Antibody Fv variants against the RNase P protein of Streptococcus pyogenes

The Fv covered a patch of strands, helices and loops on the ribonuclease P protein component of Streptococcus pyogenes serotype M1. The strands presented hydrophobic side chains, while the helices and loops supplied many charged and polar ones. All structures and outcomes here were computed, and none was verified in the lab.

Target: MKKTYRVKREKDFQAIFKDGKSTANRKFVIYHLNRGQDHFRVGISVGKKIGNAVTRNAVKRKIRHVIMALGHQLKSEDFVVIARKGVESLEYQELQQNLHHVLKLAQLLEKGFESEEKH

Starting design: VH: EVQLVQSGAEVKKPGSSVKVSCKASGGIFEGYAFSWVRQAPGQGLEWMGGINYLLMTTNYAQKFQGRVTITADESTSTAYMELSSLRSEDTAVYYCARRNLVNKGDPGSWGQGTLVTVSS VL: NFMLTQPHSVSESPGKTVTISCTRSSGSIAFQSVYWYQQRPGSAPTTVIYRDDKRPSGVPDRFSGSIDSSSNSASLTISGLKTEDEADYYCQSSDIRGRLAVFGGGTKLTVL

Predicted structure:
């Protein structure tokens, strides 16, 4: 994932947490904040209770892949994807469905892209 | 409305340890931040540390680093604070406080406090 | 690291208005949420303002919170003072990374 699509600075994370809206499902919490930008930026948080470093990195890769595959379907906001306990047991397709679902609930999908797409 | 119910008062000798519990009655643990705050007699509130159960981080005030351990048991919805190597100046009321990190409309809540007396 | 400075005490007559200040020593006051707690003698603290200016259910609307970026301070304002408002009041905020909490030194409000 290109650096321009990442939330990297600690103060940017804190701005999203303080001023952003929060939306959750059973596997994810999304904080999001519109900062007047022309593309999305995403931060990914996978905590230590999800598993060891190998497990956490595998979850992060799956999340990044889903986000990059959505691309232009994502609204131009900053958002943080927080993985919840149980995400580590999901196969890729289940993870994709859950992440798409919470992004839809957060209203982060562009108009006309809110429907779940099948392969 | 969630109530935080803490363990009872304790009398301890210098050099020993104390472990205070904080049960979140009728609430879940995941997605909350728990803090431990103490108040010595006639003094103000002093933050000791906390656990963020959404981001899975634990942080301690530098003053207590190495002496305090904050843990939680999800199955019992109970947070714990253990303070070791007790001294007479550790005599205080110890509070837990909880804040919902997902529901930003939740103002949070405080436990009733636990008096720990350290006497030589 | 930073400090939150409050006046040690304030006093005012019933029915009047009091403002308790909370000044942040470094970093912007607006960068992290400010909370206000009331503590009556012998009791646990209770939240009277959360997330800068929000009032919990059951807290009278005569309690209000505000942020002033120019003075780098937060304020708790209590109008229509009642004798039951006599308590200690604490502000709280966090460091720039949101990891460590800091309390103000507290303010004793006397209603005479």
């Amino acid at each position: 994932m290109k650096k321009t699509y990442r939330v990297k600075r600690e103060k940017d994370f804190q701005a999203i947490f303080k001023d952003g809206k929060s939306t959750a499902n059973r596997k994810f919490v999304i904080y999001h904040l519109n900062r007047g930008q022309d593309h999305f930026r995403v931060g990914i948080s996978v905590g230590k209770k999800i598993g060891n470093a190998v497990t956490r990195n595998a979850v992060k890769r799956k999340i990044r892949h889903v986000i990059m595959a959505l691309g232009h379907q994502l609204k131009s906001e900053d958002f943080v994807v927080i993985a919840r306990k149980g995400v580590e047991s999901l196969e890729y397709q289940e993870l994709q469905q859950n992440l798409h679902h919470v992004l839809k609930l957060a209203q982060l999908l562009e108009k006309g892209f809110e429907s779940e797409e099948k392969h | 409305e969630v109530q935080l119910v803490q363990s009872g008062a304790e009398v301890k000798k210098p050099g020993s340890s104390v472990k205070v519990s904080c049960k979140a009655s009728g609430g879940i643990f995941e997605g909350y931040a728990f803090s431990w705050v103490r108040q010595a007699p006639g003094q103000g509130l002093e933050w000791m540390g906390g656990i963020n159960y959404l981001l899975m981080t634990t942080n301690y005030a530098q003053k207590f680093q190495g002496r305090v351990t904050i843990t939680a048991d999800e199955s019992t919805s109970t947070a714990y604070m253990e303070l070791s190597s007790l001294r007479s100046e550790d005599t205080a009321v110890y509070y837990c406080a909880r804040r919902n990190l997902v529901n930003k409309g939740d103002p949070g809540s405080w436990g009733q406090g636990t008096l720990v007396t350290v006497s030589s | 690291n930073f400090m939150l400075t409050q006046p040690h005490s304030v006093s005012e007559s019933p029915g009047k208005t009091v403002t308790i200040s909370c000044t942040r020593s470094s970093g912007s006051i607006a960068f992290q949420s400010v909370y206000w707690y009331q503590q009556r003698p012998g009791s646990a603290p209770t939240t009277v303002i959360y997330r800068d200016d929000k009032r919990p259910s059951g807290v009278p609307d005569r309690f209000s919170g505000s942020i002033d970026s120019s003075s780098n301070s937060a304020s708790l304002t209590i109008s229509g003072l009642k004798t039951e408002d006599e308590a200690d009041y604490y502000c709280q905020s966090s460091d720039i990374r949101g990891r460590l909490a800091v309390f103000g030194g507290g303010t004793k409000l006397t209603v005479l």

Numbering is sequential along each chain. Binder residues are marked VH or VL, and unmarked residues are the target's. Each mutant was made from and compared with the working design, the best so far, which was initially the starting design.

VL D52I/R97L ranked far lower. VL Asp52 had formed a salt bridge with Lys18, while VL Arg97 had rested against Glu10 and hydrogen-bonded through its backbone to Gln14. Hydrophobic side chains may have suited this polar helix poorly, but the mutant could not be placed reliably, and neither swap could be blamed alone.

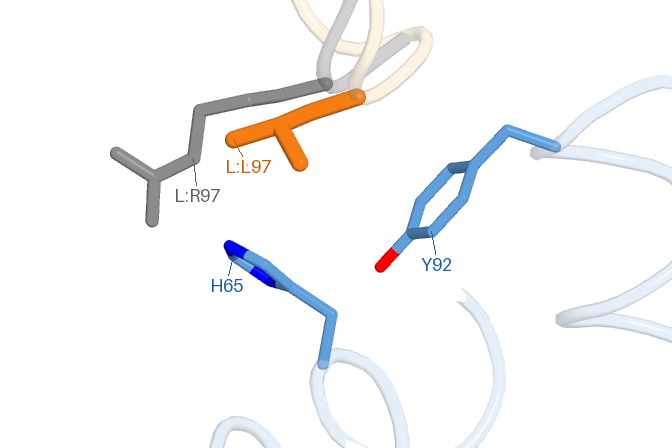
VL R97L near target His65 and Tyr92, with the earlier binder overlaid on the new pose, the old side chain in gray, the new in orange and target residues in blue. These views use one predicted model apiece and draw its polar contacts as dashes; only those that persist from model to model count as bonds in the text.

VL R97S left the ranking about level. Serine kept both the Glu10 contact and the bond to Gln14, which came from the binder's backbone. Elsewhere, VL Gln32 lost its hydrogen bond to Gln14 as VL Phe31 settled against that residue. The swap was not kept.

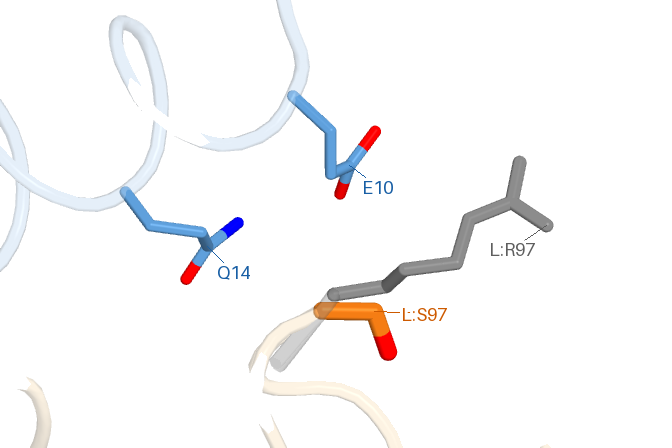
VL R97S beside target Glu10 and Gln14.

VL A30D/G98N made little predicted difference and was set aside. VL Asp30 preserved alanine's backbone hydrogen bond to Lys18. VL Gly98 had only grazed Gln14, and asparagine found no lasting partner, so neither new side chain appeared to add much.

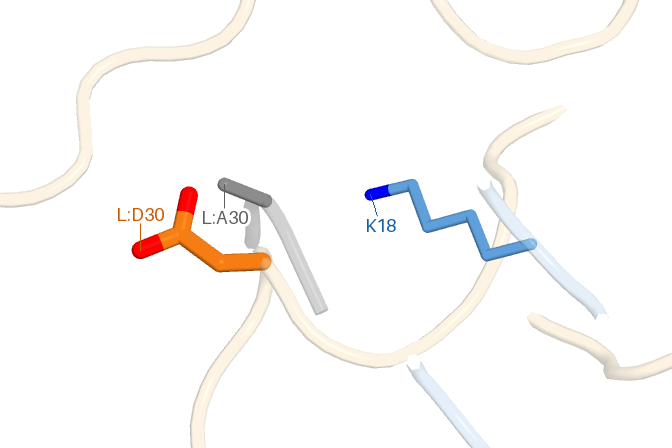
VL A30D beside target Lys18.

VH K104T/VL R97Q was predicted to weaken binding. VH Lys104 had hydrogen-bonded to the backbone of Phe17, Lys18 and Gly20, where a helix gave way to a loop. The shorter threonine lost those bonds and lay against Tyr31. Since VL Gln97 retained arginine's contacts, losing the lysine was the likelier cause, though it was not tested alone.

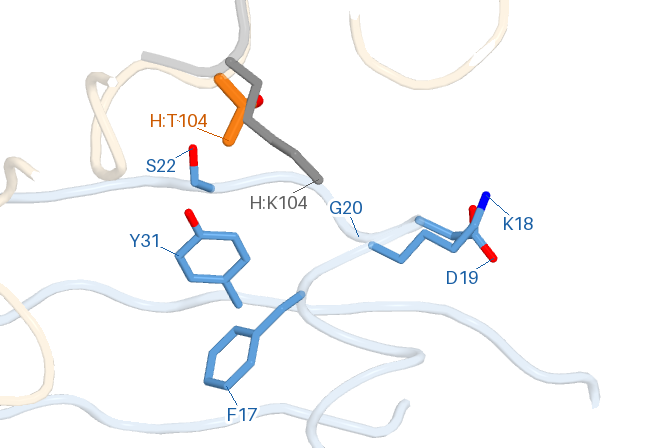
VH K104T among target Phe17, Lys18, Asp19, Gly20, Ser22 and Tyr31.

VH L55M was expected to hurt. Leucine had nestled against Phe17 and Ile82, whereas methionine held only Phe17. A branched side chain probably fitted this hydrophobic spot better than a flexible, unbranched one.

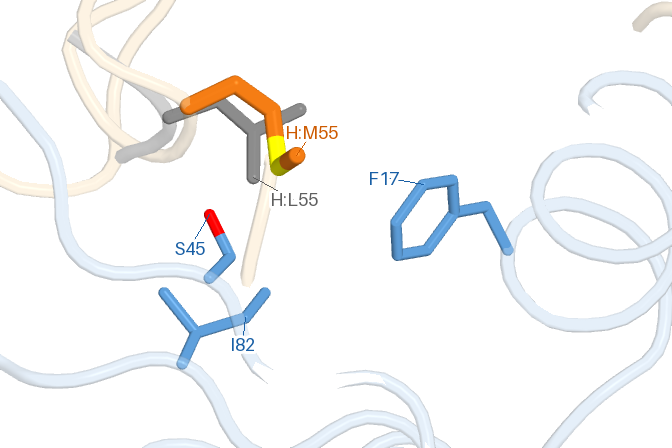
VH L55M with target Phe17, Ser45 and Ile82.

VH Y53L ranked slightly higher and became the working design. Tyrosine had only brushed Lys49, and leucine made no consistent contact. VH Met56 gained contact with Ile50 while VH Val102 lost contact with Val29, a trade that did not clearly explain the small gain.

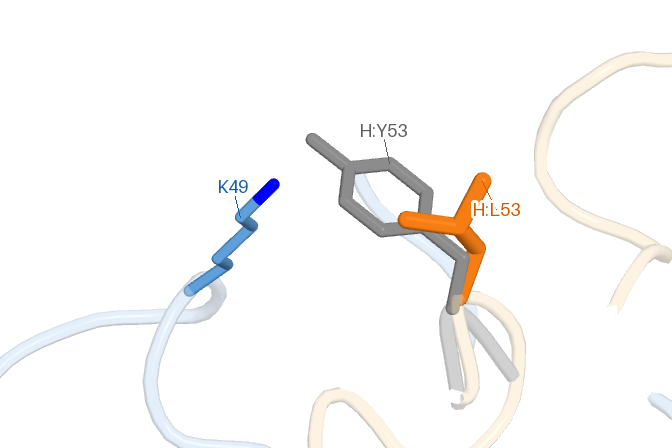
VH Y53L near target Lys49.

VH M56D/VL F31D was predicted to strengthen binding, and both swaps were carried forward. VH Met56 had lain along Gly47, Lys49 and Ile50. Aspartate sat against Gly47 and Lys48 and hydrogen-bonded to the backbone of Lys48 and Lys49, a natural role for a carboxylate near the start of a helix. VH Glu30 also gained a salt bridge to Lys49, and VH Leu53 a backbone hydrogen bond to it. VL Asp31 gave up phenylalanine's contact with Lys11 and only skimmed Lys18. Either swap could have contributed.

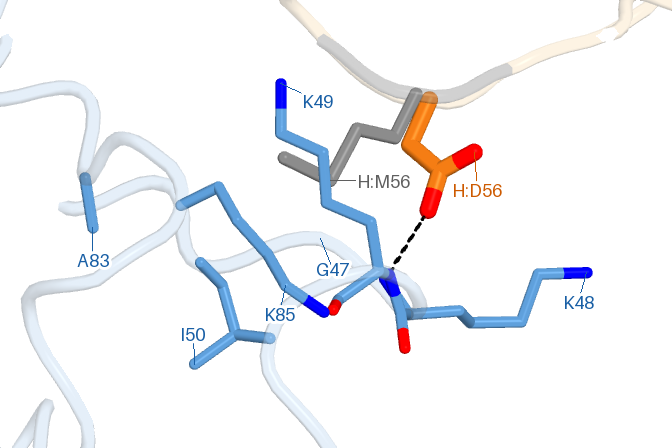
VH M56D with target Gly47, Lys48, Lys49, Ile50, Ala83 and Lys85.

With VL D31Q, the design ranked far lower. Aspartate had made only glancing contact with Lys18, and glutamine did the same with Lys11 and Lys18. Removing a negative charge near these lysines may have mattered, as may the lost contacts of VH Leu54 with Val29 and VH Leu55 with Phe17. Local contacts alone did not explain so large a drop.

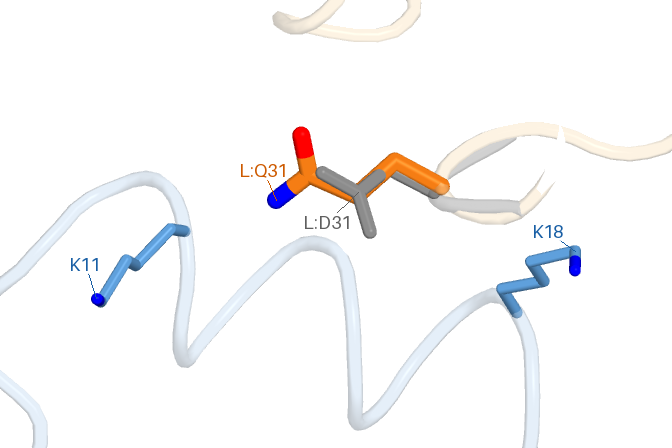
VL D31Q near target Lys11 and Lys18.

VL R97S, now made in the updated working design, was expected to hurt badly. Arginine had still engaged Glu10 and Gln14, but the mutant had no dependable binding position from which to read a cause. The same swap had been neutral in the starting design, so its effect seemed to depend on the surrounding sequence.

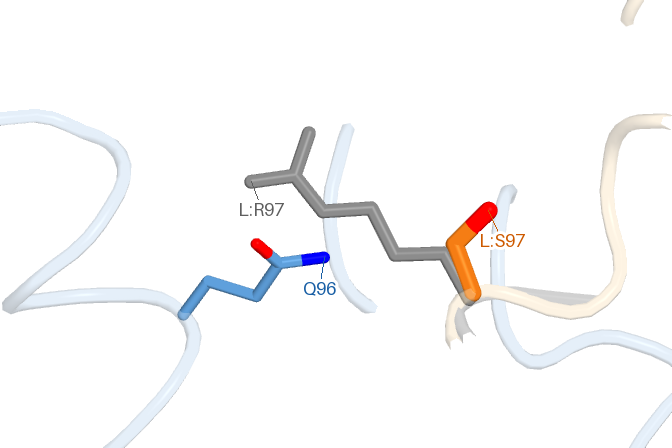
VL R97S near target Gln96, with the earlier binder overlaid on the new pose.

VH L101F/VL R97H was predicted to weaken binding greatly. VH Leu101 had made a backbone hydrogen bond to Tyr31, and VL Arg97 one to Gln14. Rings at these positions might have disturbed the two CDR3 loops, but the modelled complex was too uncertain to tell.

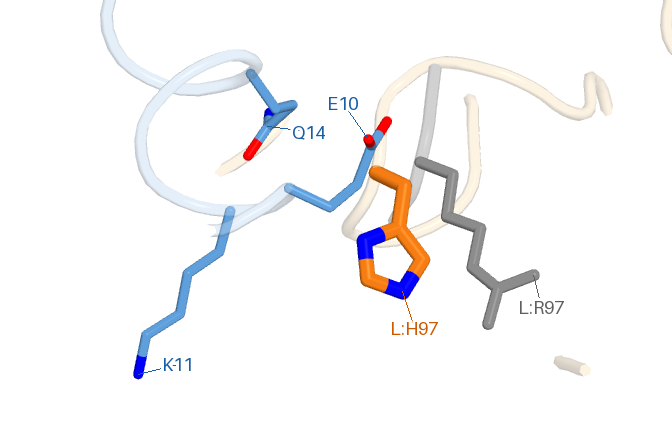
VL R97H with target Glu10, Lys11 and Gln14.

VL R99T ranked about the same and was not adopted. Arginine's salt bridge to Glu10 disappeared, and threonine had no regular partner. That bridge was either dispensable or offset by new contacts, including VH Glu74 with Lys85 and VL Ile96 with Phe17.

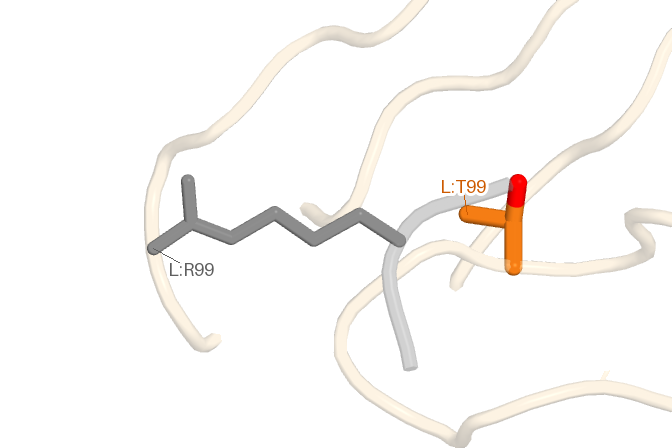
VL R99T, with the earlier binder overlaid on the new pose and no target residue near enough to draw.

VH L101M/VL R97S ranked much lower. The original residues had bonded through their backbones to Tyr31 and Gln14, respectively, but no trustworthy arrangement emerged for the mutant. VL R97S alone had already done similar damage, so this said little about the methionine.

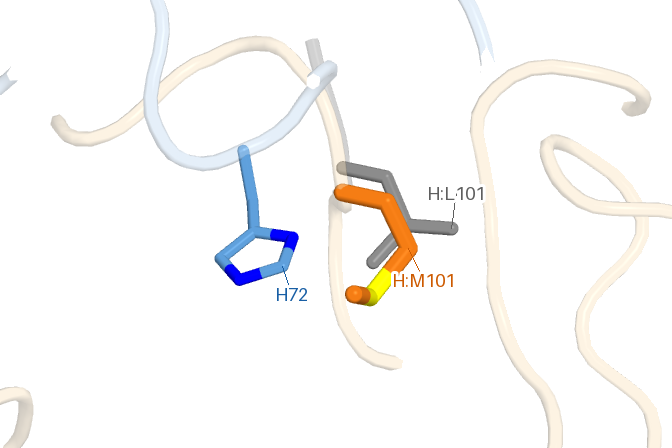
VH L101M near target His72, with the earlier binder overlaid on the new pose.

VL I96D/R97S was expected neither to help nor to hurt, and the working design stayed unchanged. Serine retained the Glu10 and Gln14 contacts, while VL Asp96, like isoleucine, scarcely reached Gln14. The aspartate thus appeared to compensate for the serine, perhaps through general attraction to a basic target, although its direct contacts offered no explanation.

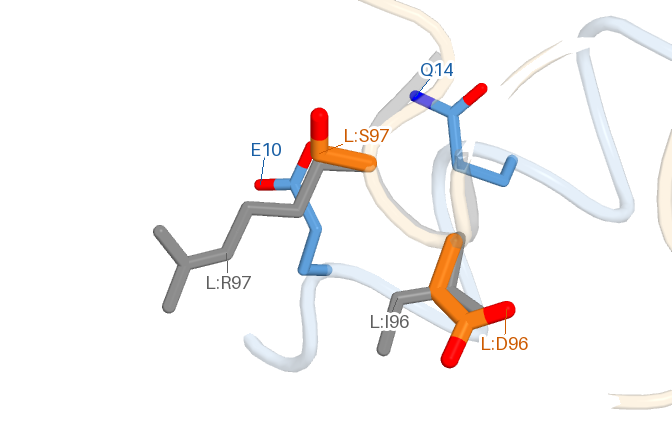
VL I96D/R97S beside target Glu10 and Gln14.

On its own, VH L101M was predicted to weaken binding sharply. Leucine had bonded through its backbone to Tyr31, and the mutant could not be positioned with confidence. Methionine could in principle make the same bond, so leucine's shape may have helped hold the loop in place.

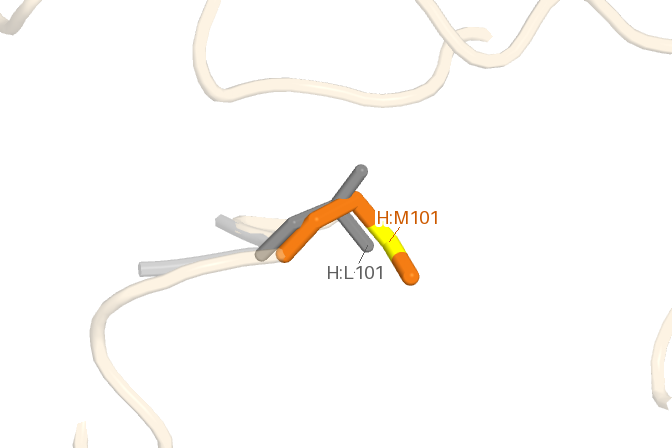
VH L101M, with the earlier binder overlaid on the new pose and no target residue within drawing range.

VH G31D ranked far higher and was kept. Glycine had made no persistent contact, whereas aspartate formed a salt bridge with Arg84. VH Glu30 released Arg84 but retained Lys49, and VH Glu74 gained a bridge to Lys85. Contacts of VH Leu54 with Tyr31 and VH Val102 with Val29 also returned. Giving each of these basic residues its own acidic partner plausibly seated the Fv better.

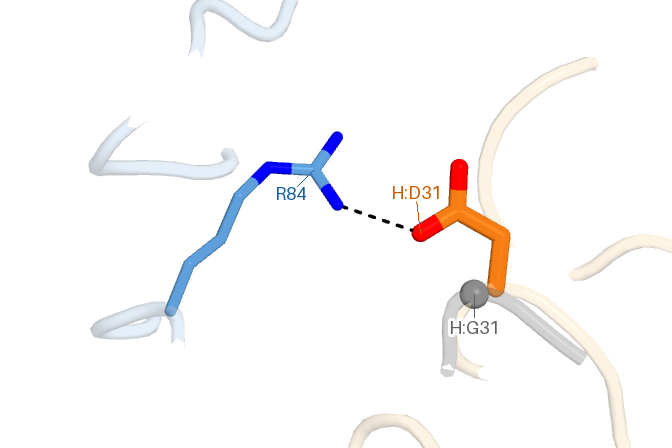
VH G31D beside target Arg84.

The best design overall carried VH Y53L/M56D/G31D and VL F31D. It ranked far higher than the start, and its interface was predicted with confidence.

Final design: VH: EVQLVQSGAEVKKPGSSVKVSCKASGGIFEDYAFSWVRQAPGQGLEWMGGINLLLDTTNYAQKFQGRVTITADESTSTAYMELSSLRSEDTAVYYCARRNLVNKGDPGSWGQGTLVTVSS VL: NFMLTQPHSVSESPGKTVTISCTRSSGSIADQSVYWYQQRPGSAPTTVIYRDDKRPSGVPDRFSGSIDSSSNSASLTISGLKTEDEADYYCQSSDIRGRLAVFGGGTKLTVL

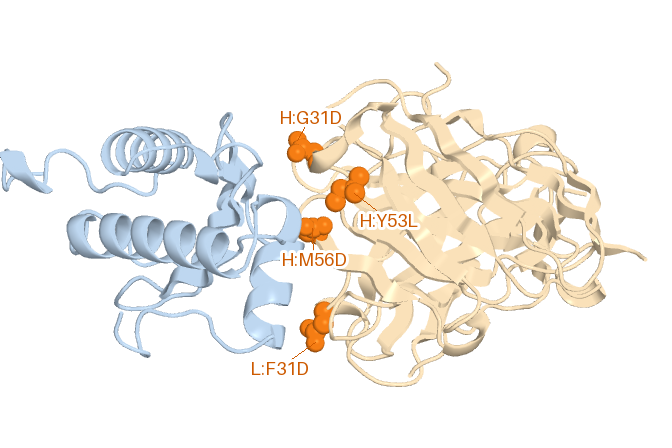
The whole final complex, with the target in pale blue, the binder in pale orange and side chains that differ from the start as orange spheres.

The predictions favored acidic side chains facing the target's basic ones: VH Asp31 at Arg84, VH Glu30 at Lys49, VH Glu74 at Lys85 and VL Asp52 at Lys18. They also favored the combination of VH Asp56 at the Lys48 and Lys49 backbone with VL Asp31 near Lys18. The hydrophobic patch of Phe17, Val29, Tyr31 and Ile82 was served by branched side chains at VH Leu54, VH Leu55 and VH Val102. VH Leu101 bonded to Tyr31, and the long VH Lys104 reached the backbone at the helix end. Arginine was the safest choice at VL 97, where serine was tolerated only in some backgrounds. The predictions argued against methionine at VH 55 or 101, glutamine at VL 31 and, on the weaker evidence of paired swaps, shortening VH Lys104 or making VL 52 and 97 hydrophobic.